Substitutions in a nanobody modelled against D,D-heptose 1,7-bisphosphate phosphatase

Target, the phosphatase from the Bacteroidota/Chlorobiota group: MGISRKVKKAVFLDRDGVINELIYNETGMEYEPPHRTEDIKIIKGVAEALGKLRDNGFELFIISNQPDYAKGKTSLDNLSLVRNKFMEILNKDREIVKEDFYCYHHPEGVTDGFSIDCDCRKPKTLSVDKAVNKYEIDRSSSWMIGDRETDIECGINSQLNTILIKNKYNLYHGKVKPDYTADDLFSAAKIILNKKL

Starting nanobody (VHH): QVQLQESGGGLVQPGGSLRLSCAASGSTYDFHDNGWYRQDPGKGRELVALIVNGRKINYAGSVKGRFTISRDNAKNTVYLEMSSLKPEDTAVYYCNAIGRRRGGDAYLFWGQGTQVTVSS

Predicted starting complex, target first:
Amino acid sequence: MGISRKVKKAVFLDRDGVINELIYNETGMEYEPPHRTEDIKIIKGVAEALGKLRDNGFELFIISNQPDYAKGKTSLDNLSLVRNKFMEILNKDREIVKEDFYCYHHPEGVTDGFSIDCDCRKPKTLSVDKAVNKYEIDRSSSWMIGDRETDIECGINSQLNTILIKNKYNLYHGKVKPDYTADDLFSAAKIILNKKL
Amino acid sequence: QVQLQESGGGLVQPGGSLRLSCAASGSTYDFHDNGWYRQDPGKGRELVALIVNGRKINYAGSVKGRFTISRDNAKNTVYLEMSSLKPEDTAVYYCNAIGRRRGGDAYLFWGQGTQVTVSS
Repeated sequence: MGISRKVKKAVFLDRDGVINELIYNETGMEYEPPHRTEDIKIIKGVAEALGKLRDNGFELFIISNQPDYAKGKTSLDNLSLVRNKFMEILNKDREIVKEDFYCYHHPEGVTDGFSIDCDCRKPKTLSVDKAVNKYEIDRSSSWMIGDRETDIECGINSQLNTILIKNKYNLYHGKVKPDYTADDLFSAAKIILNKKL
Repeated sequence: QVQLQESGGGLVQPGGSLRLSCAASGSTYDFHDNGWYRQDPGKGRELVALIVNGRKINYAGSVKGRFTISRDNAKNTVYLEMSSLKPEDTAVYYCNAIGRRRGGDAYLFWGQGTQVTVSS
């Protein structure tokens, strides 16, 4: 029977550098994701941007590569604590983020069972494909937002619209062209809401 | 009322070919996504081929290079050309489409399915 079902539109979000501030590691002289729950700092304007996207009917998902366990730098329990704290913060007052998808694998890792090139690792599309299937998402009206080439490539491979977040910590030198660029998630949300897909 | 109707299924020997058609009728919708899925008894439907936004095409790894999805807008029909068929391609094949009417919400429509059987 040809029964119709209303489909959903979505925004898929990278975590670090899009939702939260990066943390400067003086020893390695580089900016890194937060390593502890107390290191999490939500970027100004993110909570408002996510709320506006939800109010306008977008389902929101986090897609994140977190290879530190695979690389022997932390425990899986610690990554889980940080992951759970993000969801607690973002969903404090209501369900803002519907589901998160983390890939803990890395092909050059040192941890048994996690040193593989998994389909869940961006720019591969398994996590997006799972969400699209589970929640009946219309790819044509949905978006990927990230600050790295792998995010934009993942969005393109997933047949999503793409926005690159520009930041001074990670200059974008990739050859993959996003559909749009924005200074932050708040500006990216404005782009999305003005397109009226 | 929108109806999607698959046709072109049947019994074929290994190595053979079939062309499935999915005709949309009664439609005031502009379809932007079209797909073919298949299902074995007792299992979920799996994606076979997908056209997104009328232009980007993806295939399941198991059929890439053997199957081709295409669309004829004048006939409002989507095709799946299947070649080098294997017994493991045996399934009920379903088409679907996502579309909207003039700025409205998008809706997903499914066809009724057509049986493809690949055996000696």

The site consisted mainly of target loops: the N-terminal stretch from M1 to V7, the segment from E136 to S140, and the region around Q159. In the starting design, CDR3 lay along the N-terminal stretch, with binder A106 and L108 forming backbone hydrogen bonds to target V7 and R5. CDR1 faced target D138 and S140, and CDR2 met target R139 and Q159. Residues are numbered sequentially along each chain, not by an antibody scheme.

All structures and effects described here are predictions from a structural model, plausible but not verified by experiment. Each variant was made from the best design so far, called the current lead, and compared with it.

(1) L50V in CDR2 and L108I in CDR3 together gave stronger predicted binding. Binder L50 had only grazed target R139 and Q159, and the smaller valine made no consistent contact. I108 kept the backbone hydrogen bond to target R5 and added packing against R5, V7 and E136, plausibly because a β-branched side chain suits an extended backbone. The binder framework also gained contacts, Y37 and R45 with target N133 and W110 with target E136, while binder H32, D33 and N53 lost theirs with target S140. Neither substitution could be credited alone, and both were carried forward.

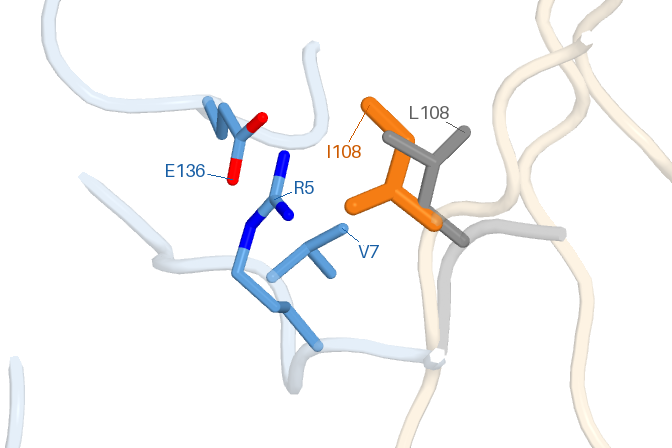
L108I beside target R5, V7 and E136, with the old side chain in gray, the new one in orange and target residues in blue. Throughout, dashed lines are the polar contacts of just the one model drawn; only those that persist from model to model count as bonds in the text.

(2) With D105Y and I108N, both in CDR3, predicted binding was much weaker. The model could no longer place the nanobody reliably. Binder D105 had formed a salt bridge with target K6, which tyrosine cannot do, and the polar asparagine seemed a poor replacement for isoleucine against target V7 and the aliphatic parts of R5 and E136. Either change might have been responsible, and neither was kept.

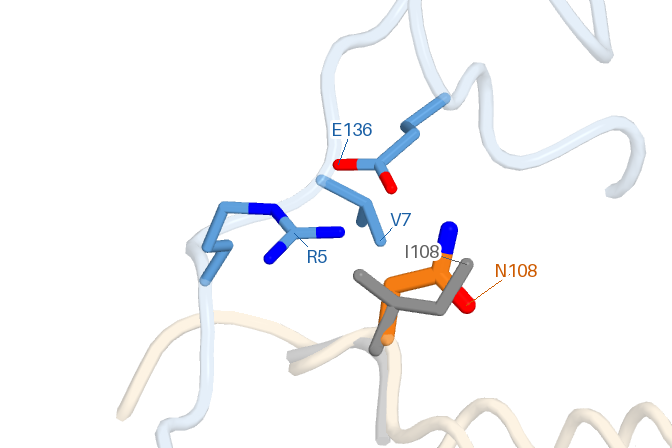
I108N, laid onto the current lead's pose, with target R5, V7 and E136.

(3) D33N in CDR1, combined with I98V in CDR3, strengthened predicted binding. Binder D33 had placed a negative charge close to target D138, whereas the neutral asparagine hydrogen-bonded to it. V98 packed against target V7 and D138 as isoleucine had. In CDR2, V52 gained contact with target S140, and N58 with target Q159. Relief of charge repulsion was the likeliest explanation, although the substitutions were not tested separately. This variant became the current lead.

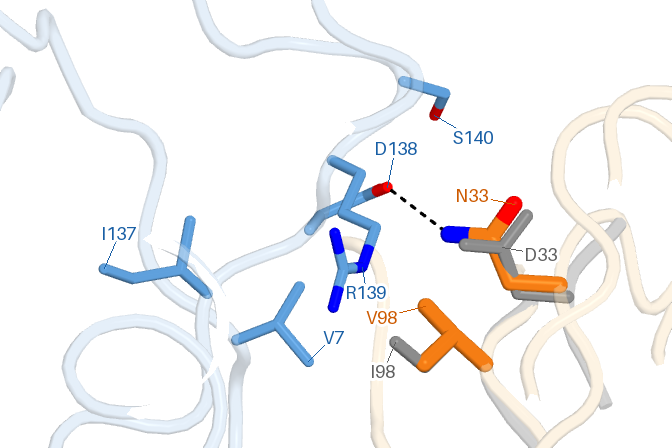
I98V and D33N with target V7 and I137 to S140.

(4) Predicted binding was weaker for the pair I57F in CDR2 and Y107S in CDR3. Binder position 57 retained its backbone hydrogen bond to target Q159. The ring of binder Y107, however, had rested against target S4, R5 and K6, and the short serine only brushed S4, R5 and V7. Loss of that broad aromatic surface probably mattered more, though an effect of F57 could not be excluded. The current lead was retained.

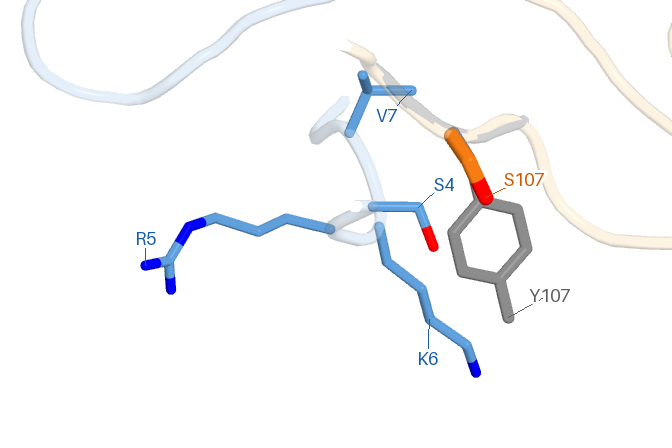
Y107S alongside target S4, R5, K6 and V7.

(5) A106M and I108Y, both in CDR3, weakened predicted binding greatly. No dependable binding arrangement emerged. These binder positions had supplied the backbone hydrogen bonds to target V7 and R5, which require the chains to lie close together. A long methionine or a bulky tyrosine may have obstructed that approach. The pair was discarded.

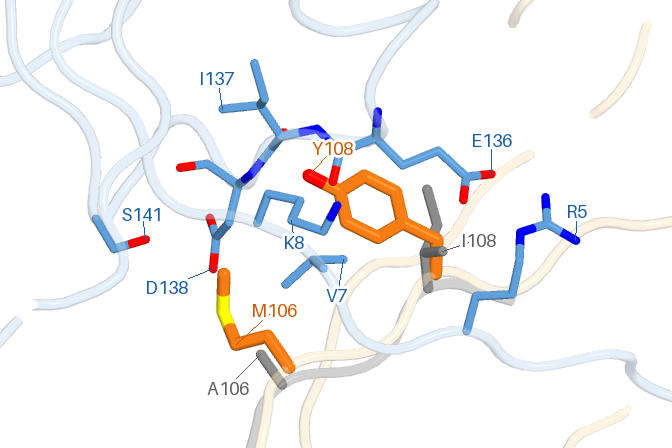
I108Y and A106M, superimposed on the current lead's pose, with target R5, V7, K8, E136 to D138 and S141.

(6) The single substitution N58G in CDR2 made predicted binding much stronger. Binder N58 had hydrogen-bonded to the backbone of target N157 and packed against Q159, whereas glycine had only marginal contact with Q159. The contacts therefore did not explain the gain. Glycine may have relieved crowding or allowed a backbone conformation unfavorable to other residues. G58 was carried forward in the new current lead.

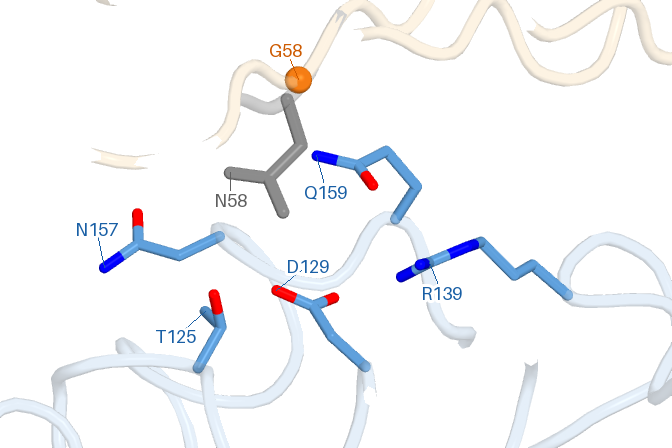
N58G with target T125, D129, R139, N157 and Q159.

(7) Much weaker predicted binding followed K56I in CDR2. Binder K56 had packed against target Q159, and with isoleucine the position of the nanobody became uncertain. A flexible lysine can lay its aliphatic chain against a polar surface while keeping its charge in solvent, which a rigid, nonpolar isoleucine cannot do. That difference offered a possible reason, but the modest original contact did not account for so large an effect. K56 was kept.

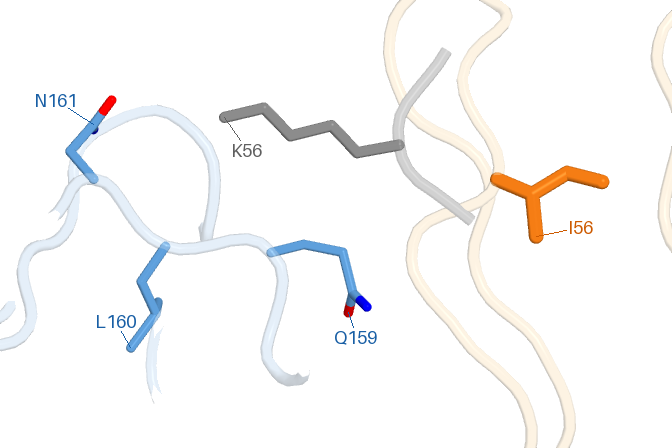
K56I, placed on the current lead's pose, near target Q159, L160 and N161.

(8) G58P in CDR2 also left predicted binding much weaker. Proline made only glancing contact with target N157, in place of glycine's with Q159. Binder V50, which in the current lead packed against target R139, lost that contact, and binder K56 lost its packing on target Q159. Proline restricts the backbone and lacks an amide hydrogen, so it may have distorted this part of CDR2. Glycine remained in place.

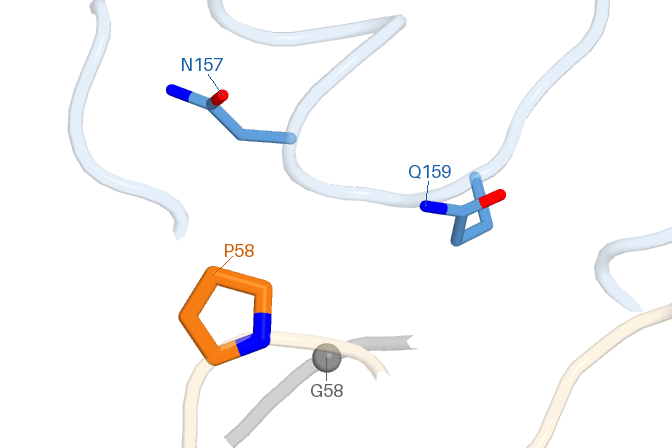
G58P near target N157 and Q159.

(9) V50L and G58N restored the starting residues at both CDR2 positions, and predicted binding was far weaker. Binder L50 packed against target R139, as valine had, and added a backbone hydrogen bond to Q159. Binder N58 packed against target Q159, and binder R55 reached Q159 and N161. Meanwhile, framework Y37 and R45 lost contacts with target N133, and framework L47 with target D129. The nanobody appeared to have traded framework contacts for CDR2 contacts. Given variant 6, the return of N58 might alone have explained the result. Neither reversion was adopted.

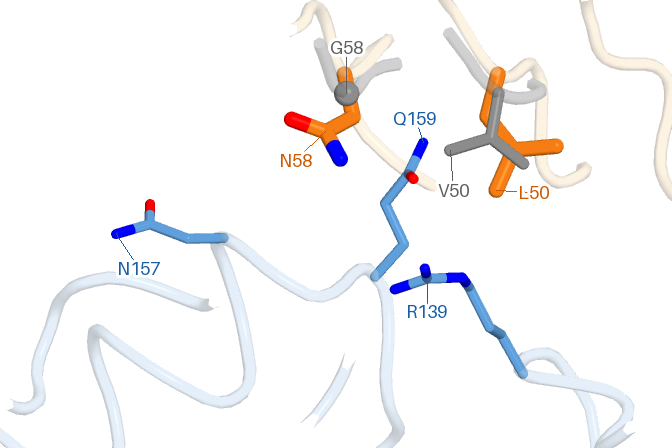
V50L and G58N with target R139, N157 and Q159.

(10) For A106I in CDR3, predicted binding was weaker. The backbone hydrogen bond to target V7 persisted, the isoleucine added packing against V7, and binder N33 and N53 gained hydrogen bonds to target S140. These additions did not explain the decline. Together with variant 5, the result suggested limited room at binder position 106, and alanine was retained.

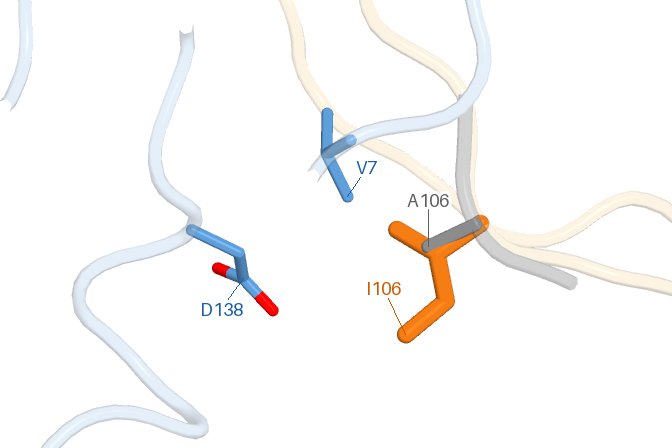
A106I next to target V7 and D138.

(11) Reverting G58N in CDR2 and I108L in CDR3 produced far weaker predicted binding. Binder N58 recovered its contacts with target N157 and Q159. Binder L108 kept the backbone hydrogen bond to target R5 but packed against E136 instead of R5 and V7. Binder L47, V50 and W110 lost contacts with target D129, R139 and E136, respectively. The result again agreed with a preference for glycine at binder position 58, leaving the share of I108L unresolved. The current lead was unchanged.

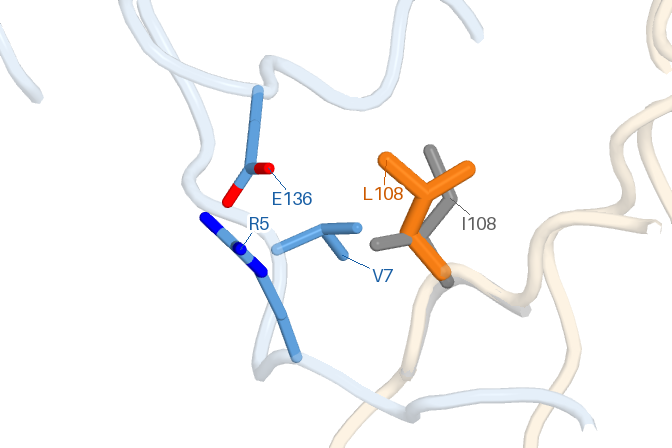
I108L with target R5, V7 and E136.

(12) When N33R in CDR1 was paired with A106M in CDR3, predicted binding became much weaker. The model did not settle on a credible complex. Arginine might in principle have paired with target D138, but it is far longer than the asparagine that had hydrogen-bonded there. Methionine again replaced the alanine whose backbone bonded to target V7. Its presence here and in variant 5 made it a suspect, although it was never tested alone. Both substitutions were dropped.

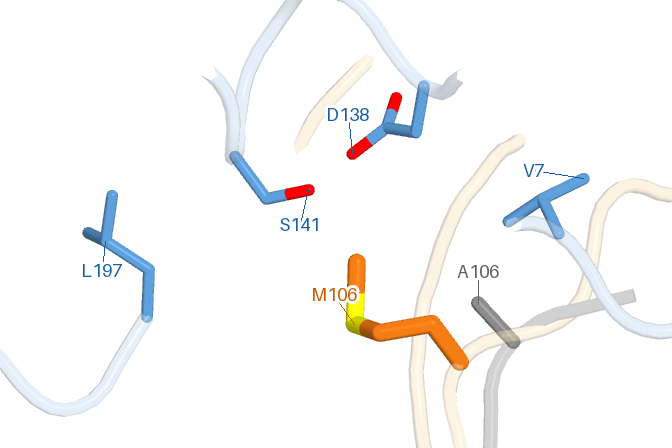
A106M among target V7, D138, S141 and L197.

(13) F109D in CDR3 left predicted binding essentially unchanged. Aspartate packed against target S4, as phenylalanine had, and also hydrogen-bonded to it. Binder R100 gained a hydrogen bond to the backbone of target L197, while binder V98 and Q112 lost packing on target D138 and M1, respectively. An aromatic ring thus seemed dispensable beside this small polar residue, but the variant did not displace the current lead.

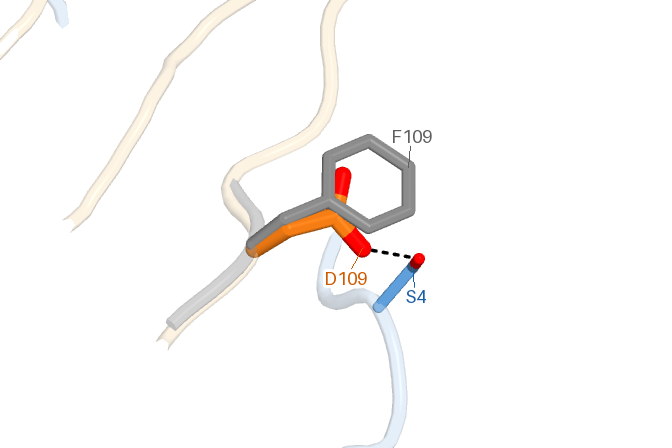
F109D beside target S4.

(14) Predicted binding was about the same with I57L in CDR2. Binder I57 made little contact with target Q159 in the current lead, and leucine formed a backbone hydrogen bond to it, while binder V50 lost its packing on target R139. As in variant 4, position 57 bonded through its main chain, which may explain why a similar side chain made little difference. I57 was kept.

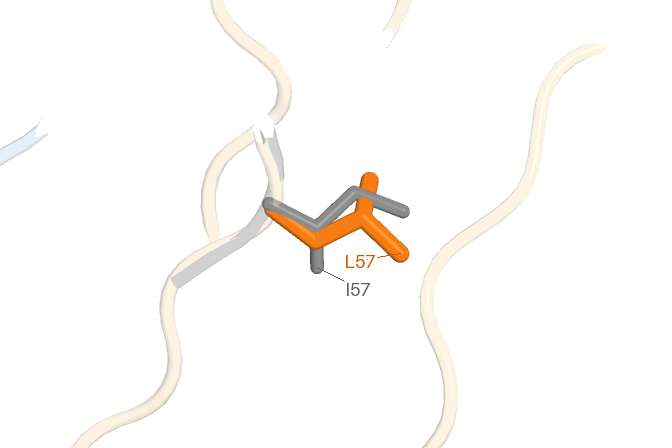
I57L, with no target residue close enough to be drawn.

(15) F109Y in CDR3 made no appreciable difference to predicted binding. Tyrosine preserved the packing against target S4, and binder R101 gained a hydrogen bond to that serine. Binder V98 and Q112 lost the same contacts as in variant 13. Position 109 again appeared tolerant, and phenylalanine stayed.

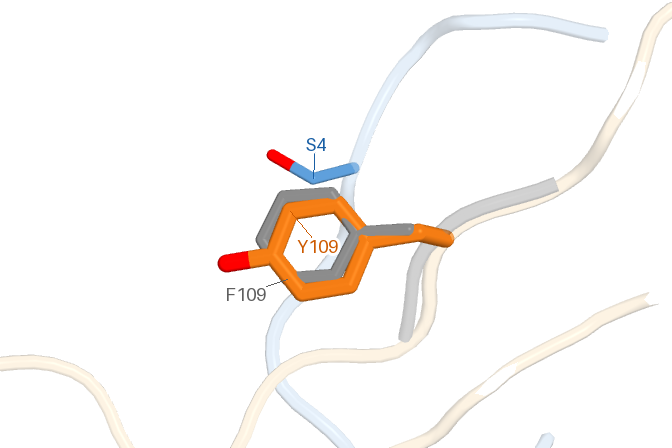
F109Y beside target S4.

(16) V52I in CDR2 together with V98K in CDR3 gave much weaker predicted binding. The resulting complex was too uncertain to interpret. Binder V52 had fitted against target R139, S140 and Q159, where an extra carbon might have caused crowding. Binder V98 had packed against target V7 and D138, and a long, charged lysine was probably ill suited to that space despite the nearby acid. The effects could not be separated, and the pair was not adopted.

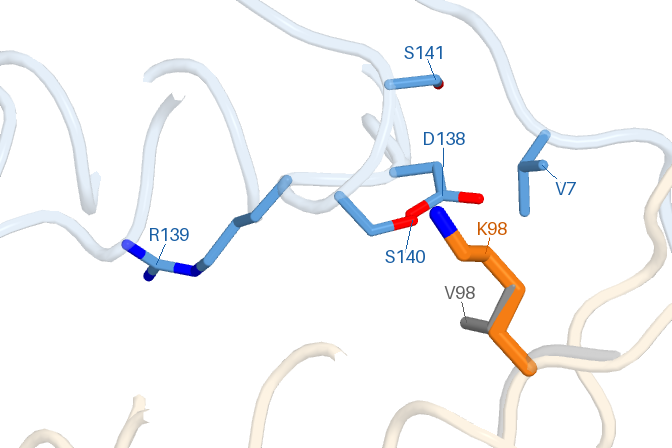
V98K, overlaid on the current lead's pose, with target V7 and D138 to S141.

The best design overall was variant 6, which carried D33N, L50V, N58G, I98V and L108I. Its predicted binding was much stronger than that of the starting nanobody, and its interface was modelled with confidence.

Final nanobody: QVQLQESGGGLVQPGGSLRLSCAASGSTYDFHNNGWYRQDPGKGRELVAVIVNGRKIGYAGSVKGRFTISRDNAKNTVYLEMSSLKPEDTAVYYCNAVGRRRGGDAYIFWGQGTQVTVSS

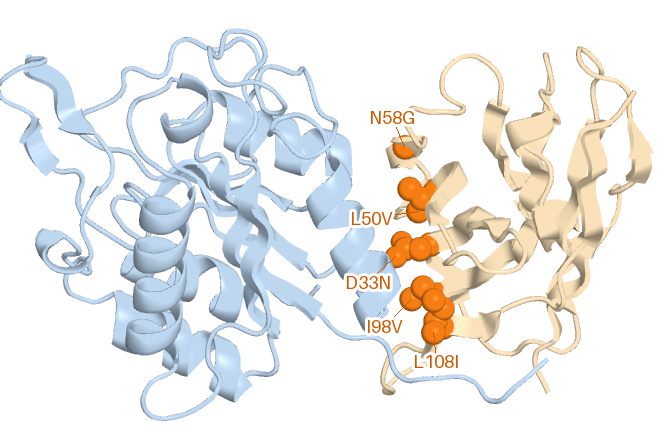
The whole final complex, with the target in pale blue, the binder in pale orange and side chains that differ from the start as orange spheres.

Overall, the predictions favored a CDR3 lying close along target S4 to V7, held by backbone hydrogen bonds from binder positions 106 and 108. The preferred arrangement had an acid at 105 for target K6, a small alanine at 106, a broad aromatic at 107, and compact hydrophobic residues at 98 and 108 against target V7. Facing target D138, the favored designs had a neutral hydrogen-bonding residue at binder position 33. Around target R139 and Q159, they had valines at binder positions 50 and 52, lysine at 56 and glycine at 58. Framework Y37, R45 and L47 extended the interface to target N133 and D129, and W110 and Q112 covered target M1, with W110 also bonding to E136. Binder position 109 tolerated aspartate or tyrosine, and 57 tolerated leucine.

Single substitutions gave the firmest evidence, arguing against asparagine or proline at binder position 58 and isoleucine at 56 or 106. Paired substitutions suggested, less certainly, avoiding an acid at 33, long charged residues at 33 or 98, and polar or aromatic residues at 108, and not giving up D105 or Y107. Additional contacts alone were an unreliable guide to stronger predicted binding at this site.